User: The target is a bacterial endonuclease: MYTVYALYNTKHQKIYVGQTQDLSARLQMHRDKVFKGYTSKFDGDWIVIYSEPAKTRSEALKREKALKSYRGREFIKQQIPL

The starting nanobody, numbered sequentially along its chain, is: QVQLVESGGGLVQAGGSLRLSCAASGFTLSIASVRWYRQAPGKEREWVAAIISLVDITYYADSVKGRFTISRDNAKNTVYLQMNSLKPEDTAVYYCNVVVNPSLSPPPQYWGQGTQVTVSA

Predicted structure:
Amino acid sequence: MYTVYALYNTKHQKIYVGQTQDLSARLQMHRDKVFKGYTSKFDGDWIVIYSEPAKTRSEALKREKALKSYRGREFIKQQIPL
Amino acid sequence: QVQLVESGGGLVQAGGSLRLSCAASGFTLSIASVRWYRQAPGKEREWVAAIISLVDITYYADSVKGRFTISRDNAKNTVYLQMNSLKPEDTAVYYCNVVVNPSLSPPPQYWGQGTQVTVSA
């Protein structure tokens, strides 16, 4: 099973969308800045603001892409707890 | 179709406790993030707490950390806000809120009618 998730950087007001089979492990990698990707470019805390399940990798990738679209980003912005 | 109903508010002395309920109908709460807001007379509505969809990750405003706990009971399709060590400044109407279904534009938001919490000195 996959999880499609969104992170929010409270310092820089940035949104990251990703997918994983192990959300806890993936969040630790983001905190430790193991990835040299987008989330490592910004200091401050990345908090989880959204998650949804996906049964297959193909479904997870489709949902990730949809959440990165204009409509998807608008939905994710409304999940920010501020 | 989609409805949120808050309950559990009331009058309580400072230092007391209340548990608010947000009961949902017309959709399954476990797939939605639920947020609590409050609004005191003459003030802007402020965010209080959130519980994230699917997972048990919770967030709290600084003013309520350590005193309030948000939780979800999927069997009852209900989210709770346990409020301990209440202060007069917690006096407000408390609202729950969800945003569901990102395929719609604009994304629909749903609010309950609110439940009054009054904390006397």

Reply: All structures and outcomes here are model predictions, untested by experiment.

User: Binder Ile57 rests on target Val48, and binder Pro107 on target Phe75. What verdict would you give I57V with P107I?

Reply: Neutral; predicted binding is about flat, so the start remains the running best. Val57 keeps the contact with target Val48, while Ile107 finds no steady partner. New hydrogen bonds from binder Asn101 to target Glu52 and Arg63 may offset the lost packing.

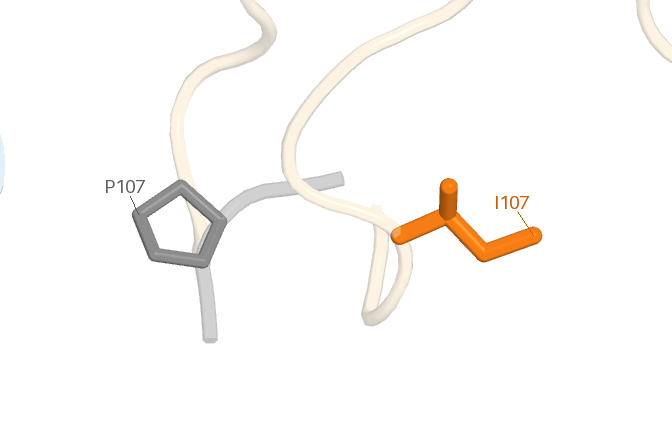
P107I, with no target residue near enough to draw; close-ups show old side chains gray, new ones orange and target residues blue. The close-ups each come from a single predicted structure, whose polar contacts are dashed; the discussion ignores those that don't recur across predictions.

User: In CDR2, Ser53 hydrogen-bonds with target Ser51, while Tyr59 lies against target Ile47 and Val48 and bonds to the latter's backbone. S53T with Y59V: keep, cut, or indifferent?

Reply: Cut; predicted binding worsens. The variant cannot be placed reliably, so its contacts are unknown. Valine lacks tyrosine's reach and hydroxyl, but either change could be responsible.

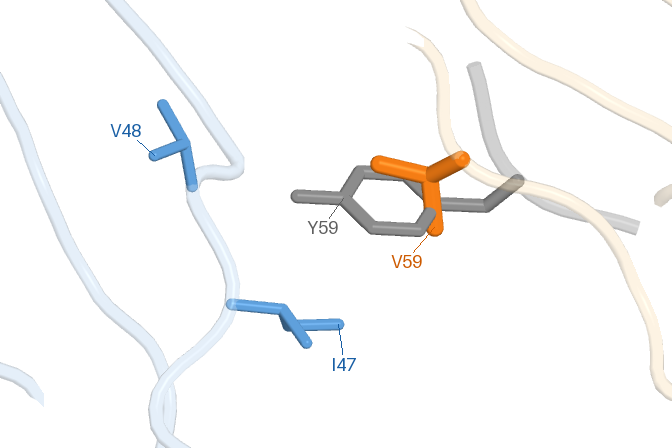
Y59V beside target Ile47 and Val48.

User: Arg35 in CDR1 hydrogen-bonds to the backbone of target Gln78 and Ile80. Following R35L, plus Y59L at that same tyrosine, how does the binder compare with the running best?

Reply: It is predicted to bind far worse, with no dependable pose. Leucine side chains cannot hydrogen-bond, so two separate anchors on the target backbone are probably lost.

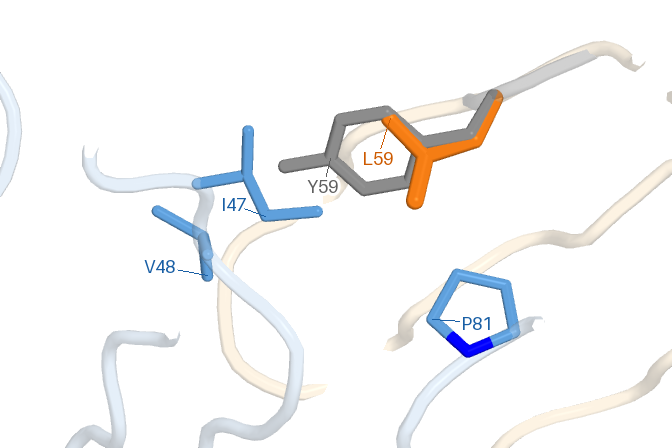
Y59L, overlaid on the earlier pose, with target Ile47, Val48 and Pro81.

User: Is R35A with S53P, again replacing two residues that bond to target backbone, likely to be harmful?

Reply: Yes, predicted binding falls. The pose is uncertain, but alanine cannot replace arginine's bonds, and proline lacks both serine's hydroxyl and its backbone NH.

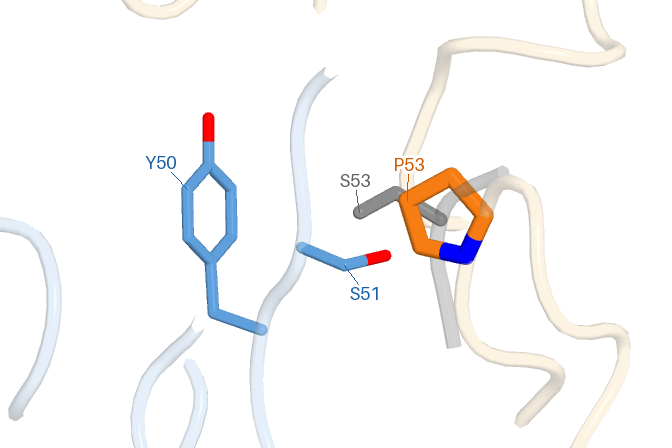
S53P beside target Tyr50 and Ser51.

User: Binder Ser33 only grazes target Ile49 and Gln79. How would you classify S33F together with R35Y and Y59M: enhancing, neutral, or detrimental?

Reply: Detrimental to predicted affinity. No trustworthy pose emerges; the new rings may crowd the interface, while methionine gives up tyrosine's hydroxyl.

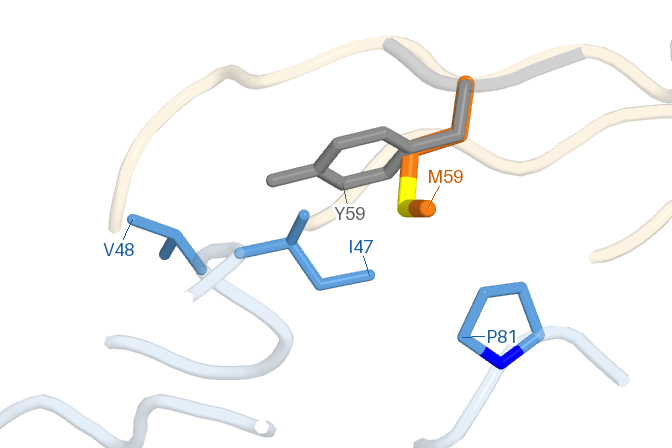
Y59M, overlaid on the earlier pose, with target Ile47, Val48 and Pro81.

User: Val100 in CDR3 brushes target Phe75. What is your verdict on V100A combined with S33G and R35I in CDR1?

Reply: Strongly unfavourable; computed binding drops sharply, and the placement is unresolved. Every variant so far lacking binder Arg35 fares worse, which suggests it matters, though none changes it alone.

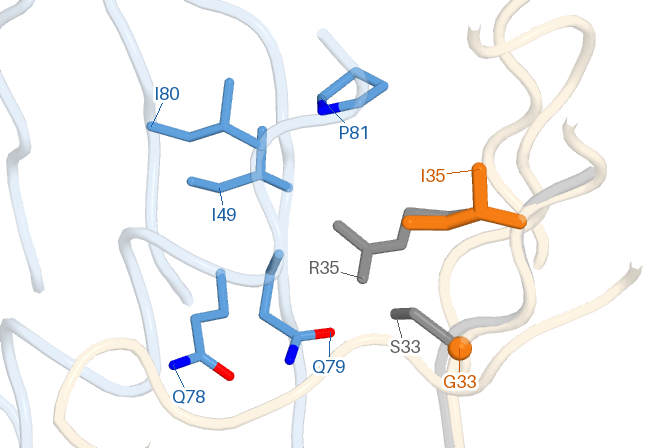
R35I and S33G, overlaid on the earlier pose, with target Ile49 and Gln78 through Pro81.

User: What about S33N, near target Ile49 and Gln79, with I57V, on target Val48: keep, cut, or indifferent?

Reply: Keep; predicted binding improves, making this the running best. The pose shifts, and Asn33 meets target Tyr50 and hydrogen-bonds to the backbone of target Ser51. Val57 stays on target Val48, and binder Val55 reaches target Leu23, although some CDR3 packing goes. Asparagine's longer polar side chain plausibly bridges a gap that serine cannot, but its effect is not isolated.

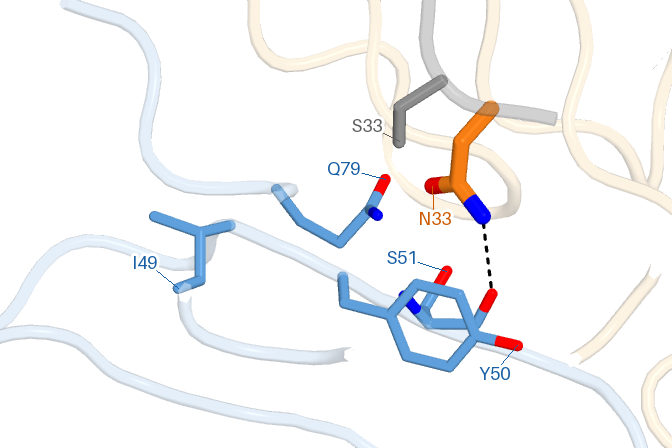
S33N among target Ile49, Tyr50, Ser51 and Gln79.

User: Binder Val57 sits on target Val48, and binder Pro102 skims target Glu52 and Arg63. After V57F and P102S, how does binding compare?

Reply: It is predicted to be worse than in the running best. Phe57 touches target Leu27 as well as Val48, while Ser102 hardly reaches target Arg63. These contacts do not explain the decline.

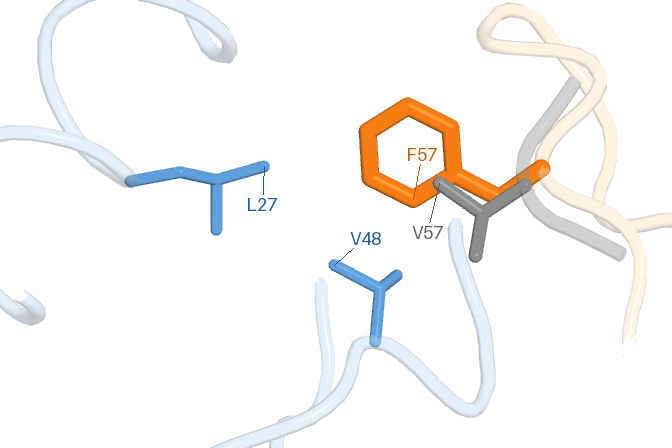
V57F beside target Leu27 and Val48.

User: Binder Ala32 has no steady contact, and Pro107 still leans on target Phe75. Is A32N with P107I likely to hurt?

Reply: No, it is predicted to help, and both changes carry forward. Asn32 has no steady partner either, but this time Ile107 holds target Phe75. In a shifted pose, binder Asn33 trades its earlier contacts for hydrogen bonds to target Gln79 and the backbone of target Ile49. The benefit may come from this reseating.

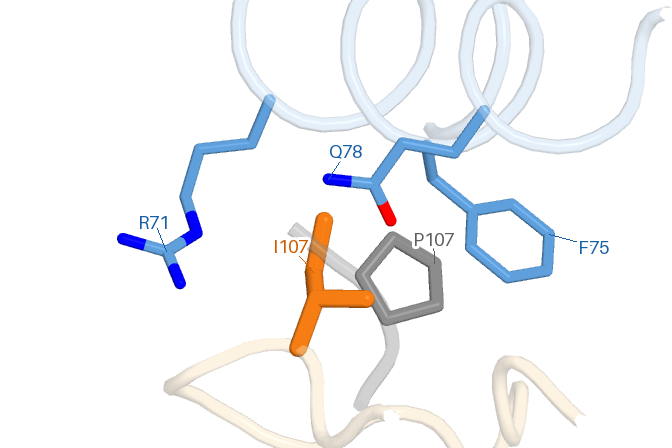
P107I with target Arg71, Phe75 and Gln78, the old binder overlaid on the new pose.

User: Binder Tyr59 now touches target Ile47 and Pro81, keeping its hydrogen bond. Binder Ala50 and Ser103 graze target Pro81 and Arg63, respectively. How would you classify A50V, Y59L and S103R?

Reply: Detrimental, by prediction. Val50 adds little, and Leu59 retains only target Ile47. Arg103 forms a salt bridge with target Glu52 but presses against the like-charged target Arg63. That repulsion and the lost tyrosine bond may outweigh the bridge.

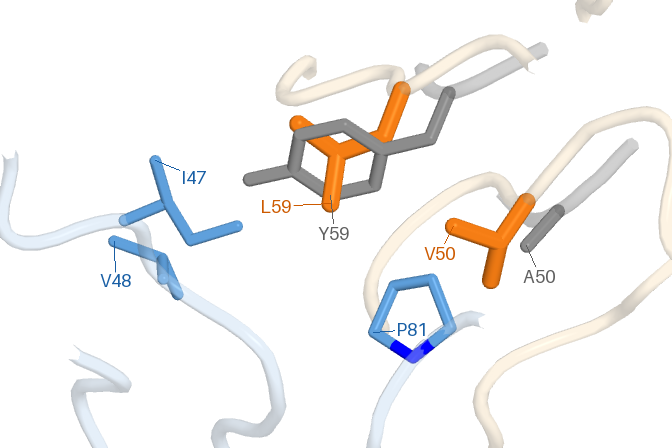
Y59L and A50V with target Ile47, Val48 and Pro81.

User: At two of those same positions, what verdict goes to Y59H with S103D?

Reply: Unfavourable; modelled binding goes down. His59 preserves tyrosine's contacts, and Asp103 forms a salt bridge with target Arg63. However, binder Ser53 loses its bonds to target Ser51, and binder Val57 leaves target Val48. Perhaps the smaller ring seats CDR2 less well.

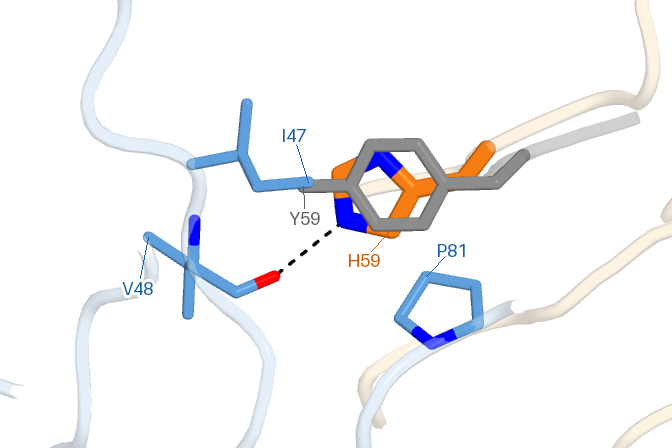
Y59H with target Ile47, Val48 and Pro81.

User: Binder Arg35 now bonds to the backbone of target Gln78, and Ala50 still scarcely meets target Pro81. Your call on R35Q with A50L?

Reply: Cut; expected binding worsens. Leu50 settles against target Pro81, but Gln35 only brushes target Gln78, and binder Val99 loses a backbone bond to target Gln79. Glutamine is polar, yet probably too short to stand in for arginine.

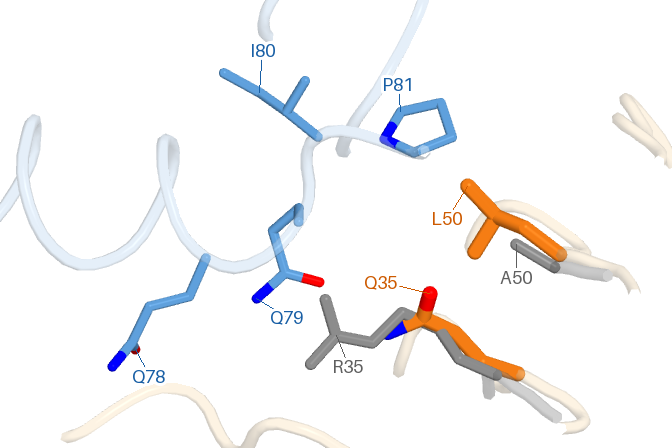
R35Q and A50L with target Gln78 through Pro81.

User: Binder Leu54 covers target Ser51, Glu52 and Pro53, while binder Ser103 and Ser105 lightly touch target Arg63 and Arg71, respectively. How does the variant with L54K, S103V and S105Q compare?

Reply: It is predicted to bind worse than the running best. Lys54 keeps only target Pro53, Val103 skims target Arg71, and Gln105 has no stable contact. Binder Asn101 also loses its bond to target Glu52. Thinner packing along this target strand may contribute.

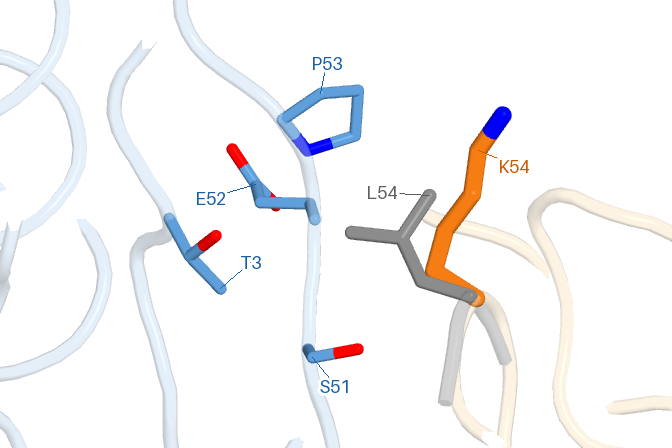
L54K with target Thr3, Ser51, Glu52 and Pro53.

User: Binder Val100 and Ser103 make only glancing contact with target Phe75 and Arg63, respectively. Is V100N with S103D likely to be harmful?

Reply: No, predicted binding improves, and this becomes the running best. Asn100 remains marginal, Asp103 pairs with target Arg63, and binder Pro102 gains packing and a backbone bond with target Arg71, though two hydrogen bonds disappear elsewhere. Opposite charges plausibly help, but the same salt bridge was not enough alongside Y59H.

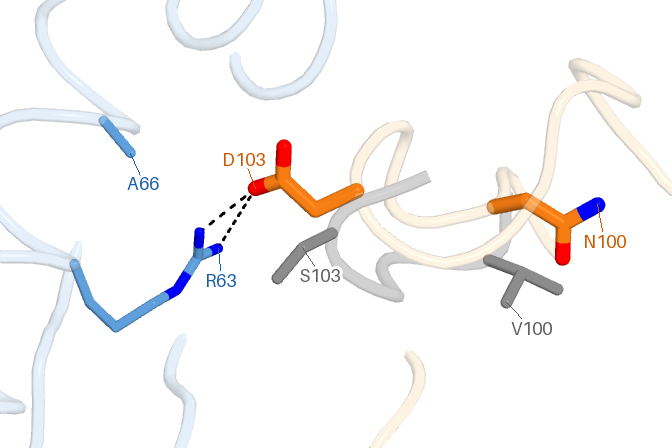
S103D and V100N with target Arg63 and Ala66.

User: Binder Ser53 bonds with target Ser51, and Leu54 lies along target Ser51 through Pro53. Is S53T with L54R enhancing, neutral, or detrimental?

Reply: Severely detrimental to computed affinity. Arg54 keeps leucine's partners, but Thr53 loses its hold on the target. Threonine's extra methyl may disturb the close fit against the strand, although arginine's charge could also contribute.

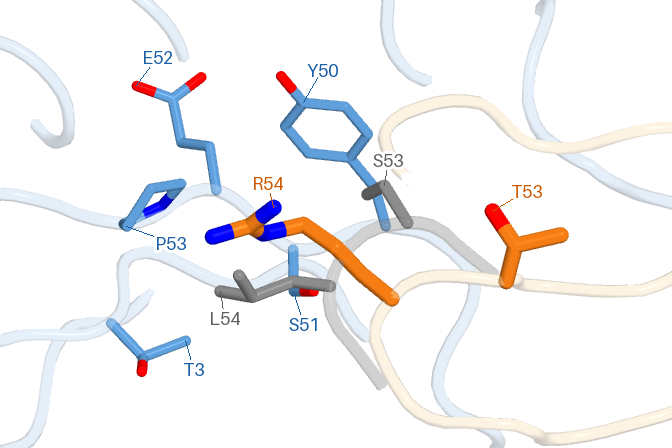
L54R and S53T with target Thr3 and Tyr50 through Pro53.

User: Binder Asp56 has no steady contact. Binder Asn101 and Pro102 touch target Phe75, and the proline also engages target Arg71. What is the verdict on D56G, N101G and P102L?

Reply: Favourable; predicted binding goes up, and all three carry forward. The backbones of Gly101 and Leu102 hydrogen-bond to target Arg63, which gives up its salt bridge to binder Asp103. Binder Val55 gains packing against target Leu23 and Val48, plus a backbone bond to target Ser51. The glycines may let both loops adopt better-fitting shapes.

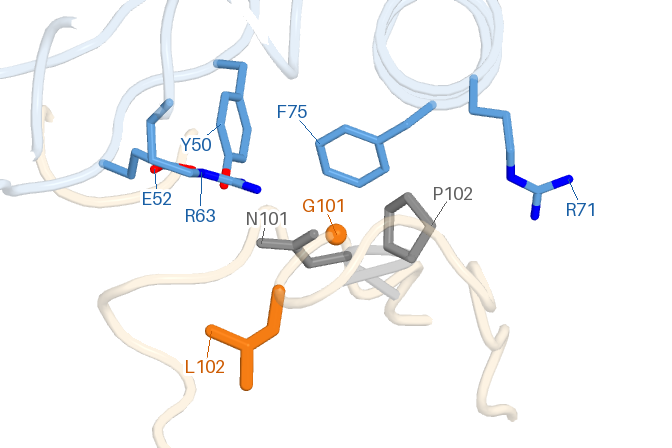
N101G and P102L with target Tyr50, Glu52, Arg63, Arg71 and Phe75.

User: Binder Asn100 grazes target Phe75, and Leu102 has that backbone bond to target Arg63. N100G with L102I: keep, cut, or indifferent?

Reply: Cut; modelled binding worsens. Ile102 nestles among target Arg63, Ala66, Leu67, Gly72 and Phe75, but both backbone bonds to Arg63 vanish, and binder Leu104 loses target Ala66 and Leu67. Isoleucine seems to compete for a patch that is already covered.

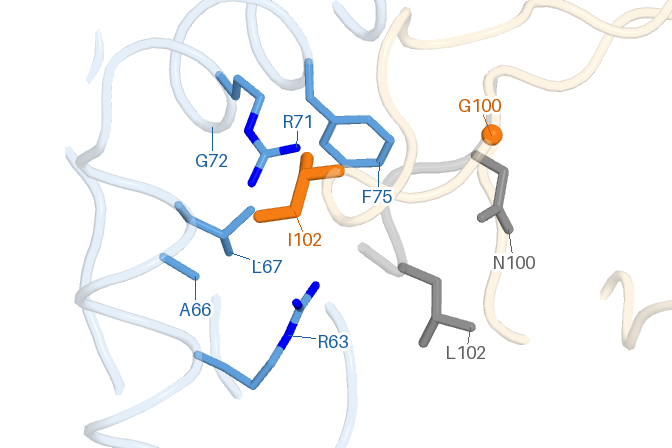
L102I and N100G with target Arg63, Ala66, Leu67 and Phe75, the old binder overlaid on the new pose.

User: Which design is best overall?

Reply: The one carrying A32N, S33N, D56G, I57V, V100N, N101G, P102L, S103D and P107I, predicted to bind far better than the start: QVQLVESGGGLVQAGGSLRLSCAASGFTLSINNVRWYRQAPGKEREWVAAIISLVGVTYYADSVKGRFTISRDNAKNTVYLQMNSLKPEDTAVYYCNVVNGLDLSPIPQYWGQGTQVTVSA

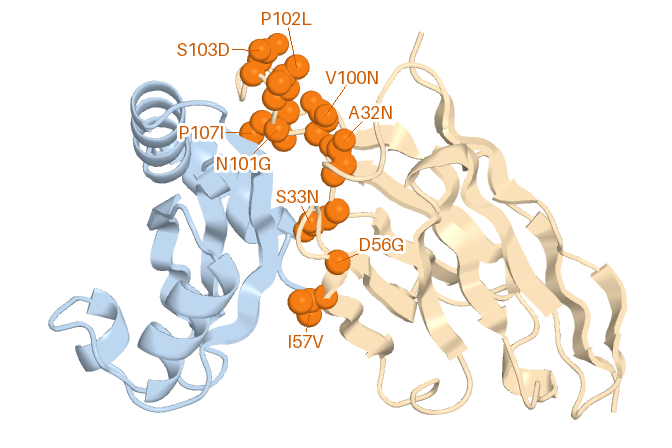
The final complex, target pale blue and binder pale orange, with side chains that differ from the start as orange spheres.

User: What does this target want from a binder?

Reply: The predictions favour hydrogen bonds to its exposed backbone, supplied by the binder's Asn33 amide, long Arg35, small Ser53 and Tyr59 hydroxyl. They also favour hydrophobic cover: binder Ile52, Leu54, Val55 and Val57 along the target strand from Val48 to Pro53, binder Trp47 on target Pro81 and Leu82, and binder Val99, Leu104 and Ile107 around target Phe75. Glycines at binder positions 56 and 101 accompany extra backbone bonds, and target Arg63 appears to suit a backbone or acidic partner.

The predictions disfavour variants that replace binder Arg35, Ser53 or Tyr59, put positive charge at 54 or 103, enlarge 57, or displace Leu104. Because every variant combines changes, these preferences for single positions remain inferences.